The target is a bacterial inositol-phosphate phosphatase.

Target sequence: MTAIDTEGVLELVREVGADLCAAFWRRAPLVDMDAVWTANDTLRCALAAQYPPIAWADGQLSEEYAQRGEYWIGDAIDGAVQFLRAIPQWCMSLTLMREGVPVFTVVYDAMHDELFHALWGHGAWYNGEPIRVSARQQQELVATRNLGPTSLQLAYVACGRLDAFWQDGADGYLSIGGTLLIQEAGGVATQADGRPYRLTSPSIVAAPPVLHASMLQRLQDRKAA

Starting minibinder sequence: SMSKEVEKDGLITEFEYDFDDEILYLGVRFEYGFSQNDNFLIPTEEEARELIKEFFDMFGVEL

Backbone model:
Amino acid sequence: MTAIDTEGVLELVREVGADLCAAFWRRAPLVDMDAVWTANDTLRCALAAQYPPIAWADGQLSEEYAQRGEYWIGDAIDGAVQFLRAIPQWCMSLTLMREGVPVFTVVYDAMHDELFHALWGHGAWYNGEPIRVSARQQQELVATRNLGPTSLQLAYVACGRLDAFWQDGADGYLSIGGTLLIQEAGGVATQADGRPYRLTSPSIVAAPPVLHASMLQRLQDRKAA
Amino acid sequence: SMSKEVEKDGLITEFEYDFDDEILYLGVRFEYGFSQNDNFLIPTEEEARELIKEFFDMFGVEL
Repeated sequence: MTAIDTEGVLELVREVGADLCAAFWRRAPLVDMDAVWTANDTLRCALAAQYPPIAWADGQLSEEYAQRGEYWIGDAIDGAVQFLRAIPQWCMSLTLMREGVPVFTVVYDAMHDELFHALWGHGAWYNGEPIRVSARQQQELVATRNLGPTSLQLAYVACGRLDAFWQDGADGYLSIGGTLLIQEAGGVATQADGRPYRLTSPSIVAAPPVLHASMLQRLQDRKAA
Repeated sequence: SMSKEVEKDGLITEFEYDFDDEILYLGVRFEYGFSQNDNFLIPTEEEARELIKEFFDMFGVEL
């Protein structure tokens, strides 16, 4: 397995994020998505140069390849609709996959300089500080006012700003890194049926452990009706 | 349930709130392919209405 300089990757993400912020503040037309494509290309090229054995999965992977080898899932913009509408709630997402599971992930909100990251077995971190999911255990769940992109919402669950997140529909490319953040922060992220979350999963439920169990029960009660 | 979609300037903004499940769906898409959507567990209709308004206001669309 290829060794990763995690601090170097974090620095790269911050640098690309600064370029995206500059493009955002210029409010240049983004109909042709030049700033986003340049950011994606910069990430891809830099990582390919430094880690030649690790592939880049900027497109759909077949299910066969999704479970094997080492590859990056990178998206310079989660929240392209927000970015194009000059709404500051967008983020960068970069995840290293090994043998079908996420082992390192970065979610970077460049507009607010909020860097969320996790390395398997080493905890979840926010701007150099450890984070944990909230202590919420009961159905007094009140969603926060953050209606941001999937990657940000999962990062907010990991740091306790949101108690929980649920999504019906396949969104693994944007969700899989967040599951590592949540797991390393002491939370649980699964499919709605309680099975482990995978890149091809049809749904996600992410929350602190007791609340997660309650949410699954509620979803099962709905299905039994 | 309550639901609505509004199309303005090539942007379609939508919600659905199921009173029984207490699940709020929020979504937005451009005609040319960009989209975002999320589902939330929201305990009350009042909280759901606040989030719906905030979401629609974010995209400059009146309910």

Every structure and every change in binding described here is computed, not measured.

Round 1 makes the binder edit D38H in strand 4. The starting design cannot be placed reliably on the target, so D38 has no contacts to describe. Computed against the start, D38H is strongly positive for binding and becomes the working design. H38 rests against target L147 and hydrogen-bonds to its backbone and to target Q153. The ring probably anchors the strand by combining polar atoms with a flat packing surface, which aspartate lacks.

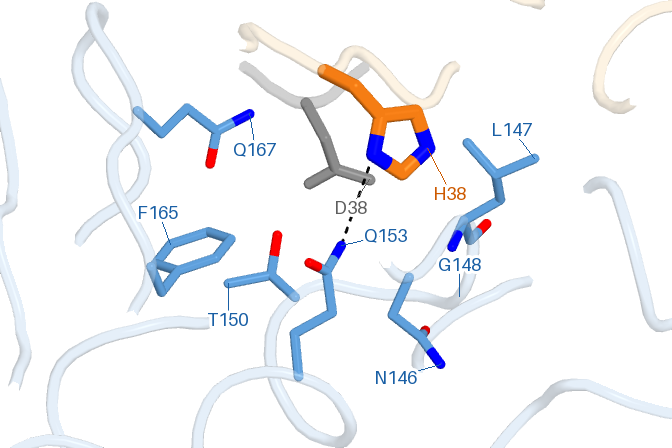
D38H near target L147, G148 and Q153, with the old side chain gray, the new one orange and target residues blue. Only one of the repeated predictions is pictured each time, with dashes for its possible hydrogen bonds; the text goes by what most predictions agree on, which may be fewer bonds.

Round 2 tries I23Y in strand 3, where isoleucine lies against target W166. Predicted affinity moves sharply downward, so I23 stays. Tyrosine keeps that contact and reaches target R222, but binder D21 loses its backbone hydrogen bond to R222. Binder D9 and L11 also release target R85, which now has the like-charged binder K8 nearby. The larger ring may disturb how the whole sheet sits.

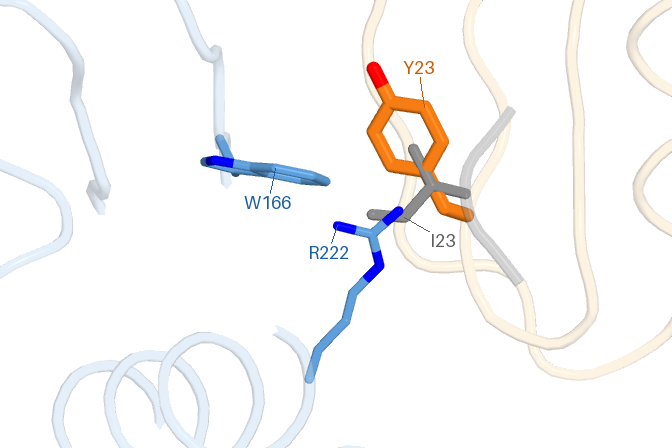
I23Y beside target W166 and R222.

Round 3 pairs E47I with M58A in the binder's helix. E47 only grazes target R145, while M58 nestles against target I87 and L147. Following these edits, modelled binding is greatly reduced, and both are dropped. No dependable pose remains. Trimming methionine to alanine plausibly uncovers a hydrophobic patch, though the two effects cannot be separated.

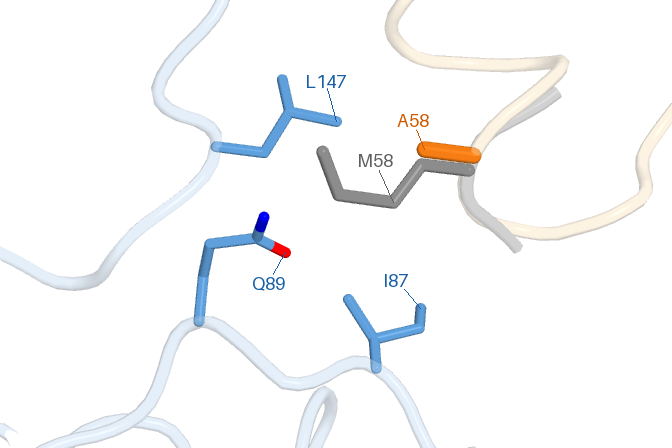
M58A with target I87, Q89 and L147.

Round 4 combines V28Y and H38I. V28, in strand 3, touches target V81, and H38 holds target L147 and Q153. The variant is predicted to be a severely compromised binder and is set aside. Its position on the target is uncertain. Isoleucine cannot make histidine's side-chain hydrogen bonds, and tyrosine may be too bulky for valine's place; either could matter.

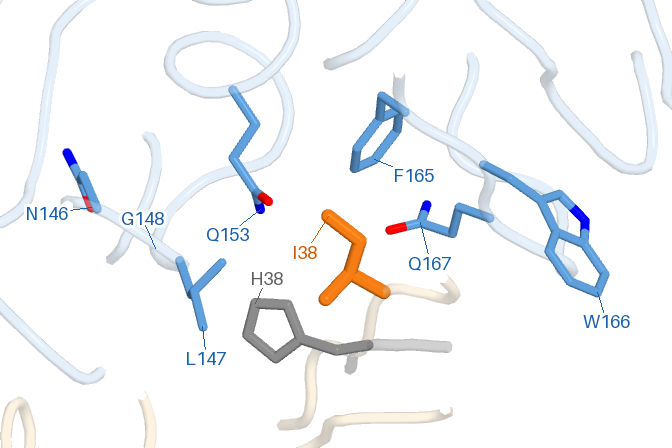
H38I among target L147, G148, Q153 and W166.

Round 5 introduces L26N in strand 3 and S35E in strand 4. The old residues just brush target L147 and V81, respectively. Computed affinity goes down steeply, leaving the working design unchanged. The variant finds no reliable placement, which such light contacts hardly explain. Asparagine might weaken the binder's core, or glutamate might bring charge too near a nonpolar surface.

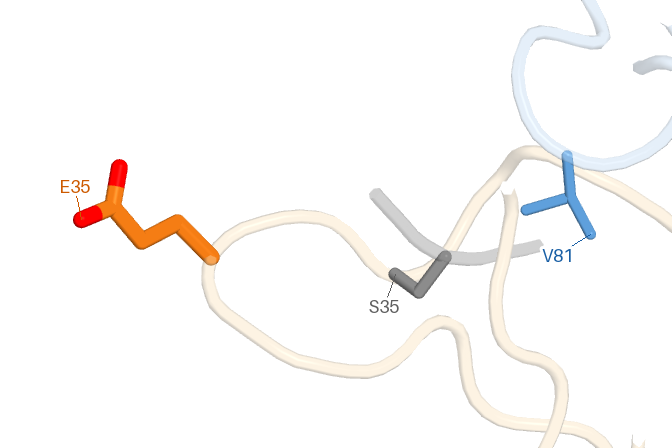
S35E near target V81, with the variant laid onto the earlier design's pose.

Round 6 tests H38G with L41I, both in strand 4. H38 bonds to target L147 and Q153, and L41 fits against target W166, L219 and R222. Computed against the working design, the pair is strongly negative for binding and is discarded. No convincing complex emerges. Glycine removes the ring and loosens the backbone, while isoleucine's branch near the main chain may fit less well than leucine's shape.

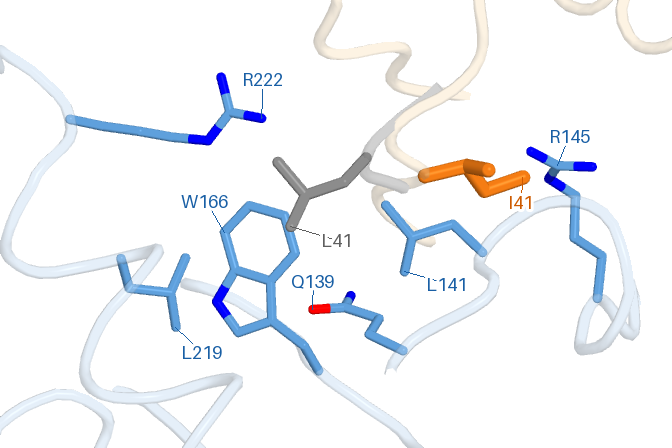
L41I near target W166, L219 and R222, with the variant superposed on the earlier design's pose.

Round 7 makes F34Y and E47R. F34, in strand 4, sits among target M33, A80 and L84, and E47 skims target R145. Expected affinity moves far downward, so neither is kept. Y34 retains the same partners, but R47 brings positive charge close to target R145, and binder N39, F40 and L41 lose contacts with target D168, R145 and R222, respectively. Repulsion is a likely contributor, although a hydroxyl in a greasy patch could also be costly.

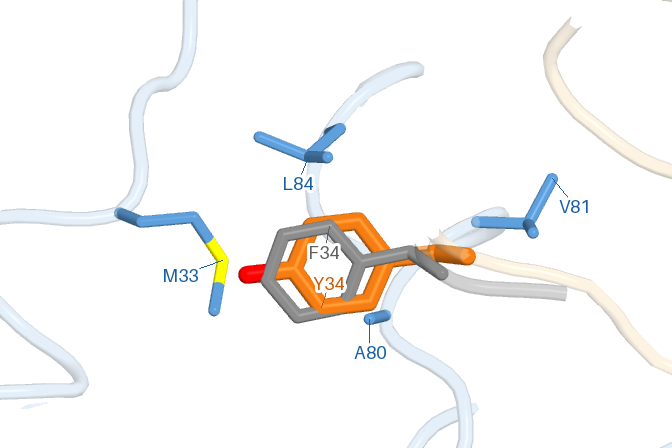
F34Y with target M33, A80, V81 and L84.

Round 8 brings F30D and L41F. F30, in strand 3, covers target V81, L84 and R85, while L41 meets target W166, L219 and R222. Predicted binding is enhanced, and both edits enter the working design. D30 forms a salt bridge with target R85, and F41 lies against target L141, W166, R218 and L219. Binder D21 and E22 now pair with target R222 and R218. Better charge matching, fuller hydrophobic packing or both could explain the gain.

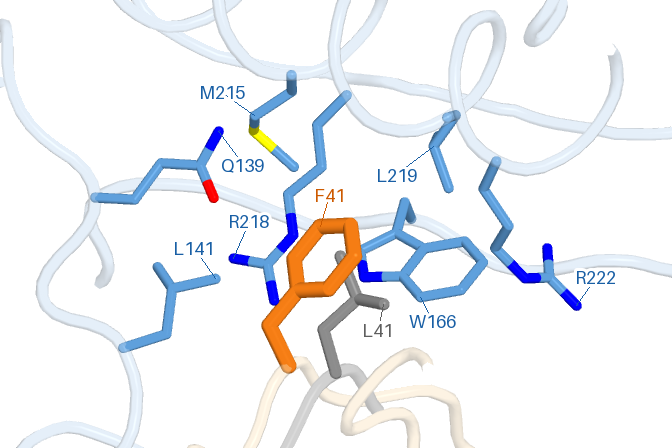
L41F among target L141, W166, R218 and L219.

Round 9 combines H38G with M58Q. H38 still engages target L147 and Q153, and M58 touches target I87, Q89 and L147. In the model, this variant behaves as a much weaker binder, and it is not carried forward. G38 makes only glancing contact with target W166, Q58 hydrogen-bonds to target Q82, and binder E54 leaves target L147. The new bond seems poor compensation for uncovering that leucine.

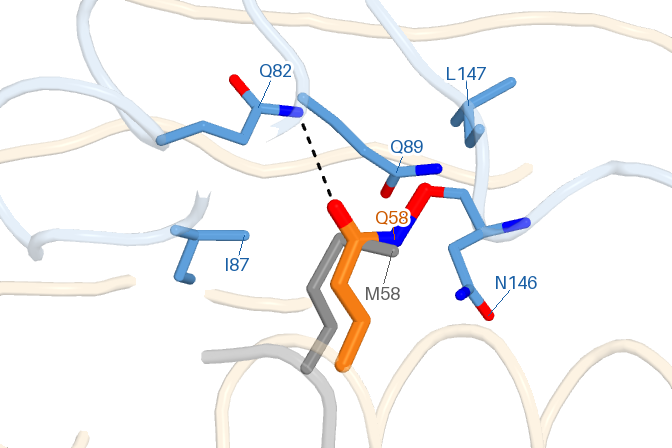
M58Q with target Q82, I87, Q89 and L147.

Round 10 tries I42D, at a loop residue with no persistent target contact. Predicted affinity goes down markedly, and isoleucine stays. D42 forms a salt bridge with target R218, but binder E22 loses its own, and binder N39 lets go of target Q167 and D168. The aspartate may compete for an arginine that already has a partner, pulling strand 4 out of place.

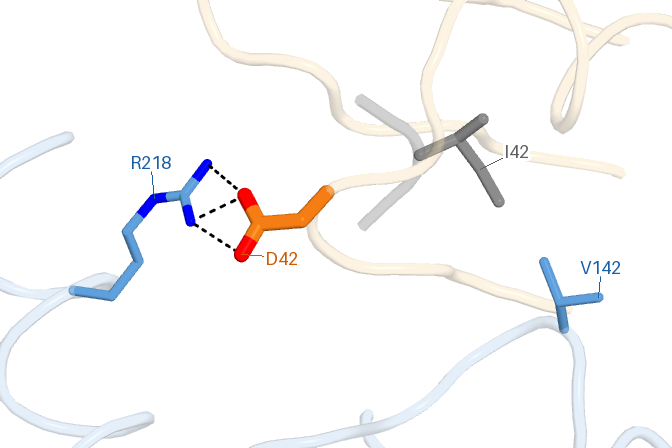
I42D beside target V142 and R218.

Round 11 tests Q36E and P43K. Q36, in strand 4, hydrogen-bonds to target Q82 and the backbone of target L147 and G148; the loop residue P43 has no lasting contact. The computed effect is negative for binding, and both are rejected. E36 keeps the bonds to Q82 and G148, but neither it nor binder H38 bonds to the L147 backbone. Glutamate's inability to donate a hydrogen bond may matter, as may the loss of proline's stiffness.

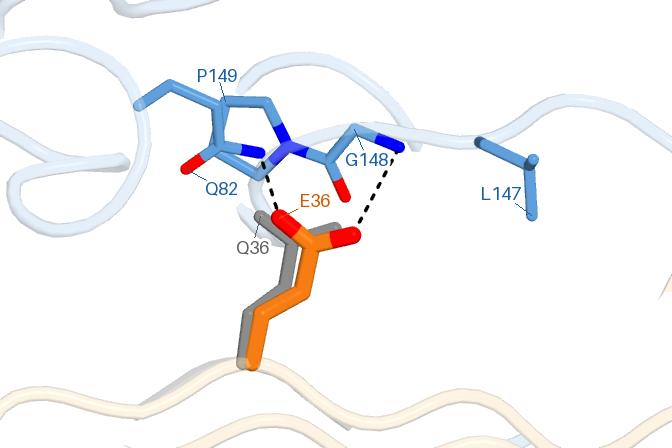
Q36E with target Q82, L147, G148 and P149.

Round 12 makes I23E and F59Y. I23 now contacts target W166 and R222, and the helix residue F59 rests on target V81, Q82 and I87. Modelled affinity moves upward, and both join the working design. Each new residue keeps its packing partners and adds a polar interaction. E23 takes over the salt bridge to target R222 from binder D21, and Y59 hydrogen-bonds to target Q82. Either addition could account for the improvement.

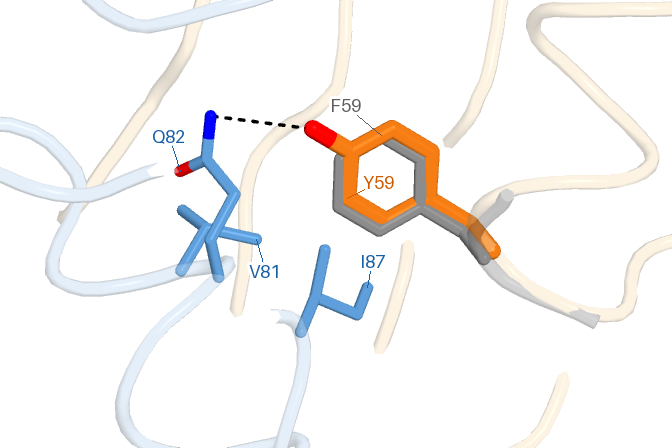
F59Y against target V81, Q82 and I87.

Round 13 pairs F34D with N39F. F34 occupies the target's M33, A80 and L84 patch, while N39 lies along target W166 and Q167 and bonds to the backbone of target D168. Predicted binding is heavily reduced, so the working design stands. D34 finds no stable partner, F39 turns to target Q153 and F165, and the binder shifts, losing the hydrogen bonds of its Q36. Both edits look mismatched, putting charge on a nonpolar patch and a bulky ring at a hydrogen-bonding site.

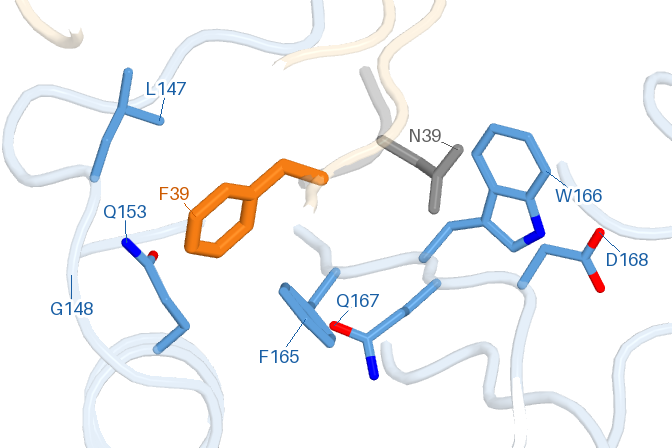
N39F among target Q153, F165, W166, Q167 and D168.

Round 14 tries F34H and F40Y. F34 contacts target M33, A80 and L84, and F40, further along strand 4, leans on target R145 and L147. The variant is expected to be a far poorer binder and is dropped. H34 reaches only target A80, and binder Y32 loses target M33 and L84. Y40 keeps target R145 but trades L147 for T144 and a bond to the N146 backbone. Thinner hydrophobic contact at both sites is the probable cost.

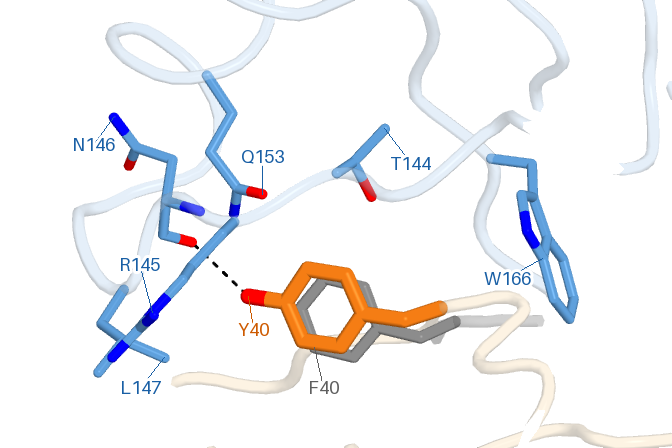
F40Y with target T144, R145, N146 and L147.

Round 15 applies H38G and M58Q to the updated working design, where H38 holds target L147 and Q153, and M58 covers target I87 and L147. Computed affinity again goes far down, and neither edit is retained. G38 makes no consistent contact, Q58 moves to target N146, and binder Y32 and N39 lose packing. This supports the idea that target L147 needs to be enclosed, without isolating either edit.

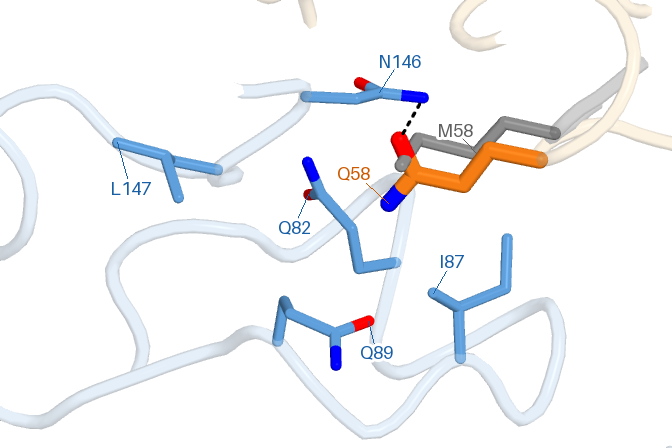
M58Q near target I87, N146 and L147.

The best design overall comes from round 12. It carries I23E, F30D, D38H, L41F and F59Y, has a confidently modelled interface, and is predicted to bind far better than the start.

Final sequence: SMSKEVEKDGLITEFEYDFDDEELYLGVRDEYGFSQNHNFFIPTEEEARELIKEFFDMYGVEL

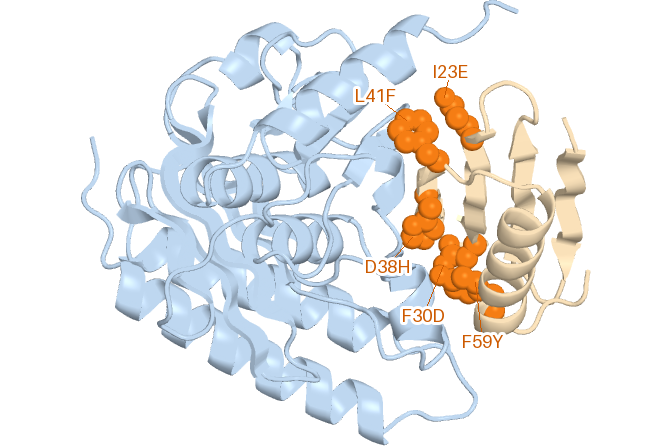
The whole final complex, with the target pale blue, the binder pale orange and side chains that differ from the start as orange spheres.

The predictions favor a binder that lays strand 4 along target R145 to G148 and W166 to D168. Histidine at binder position 38 has the clearest support, since it is the only edit that helps on its own. It surrounds target L147 together with binder F40, L51, E54, F55 and M58, while the amides of binder Q36 and N39 bond to the target's backbone.

On either side, the models favor large nonpolar or aromatic side chains: binder Y32 and F34 on target M33 and L84, binder M58 and Y59 on target I87, and binder F41 on target W166 and L219. An acid suits binder position 23, beside target R222. The case for one at position 30 is weaker, as its salt bridge is not among the final contacts. These preferences rest mostly on paired edits and remain tentative.

The predictions argue against tyrosine at binder position 23 and aspartate at 42. Less directly, they discourage replacing H38, making positions 34 or 58 more polar, and placing positive charge beside target R145. New polar contacts appear most useful when the existing packing and hydrogen bonds along strand 4 largely survive.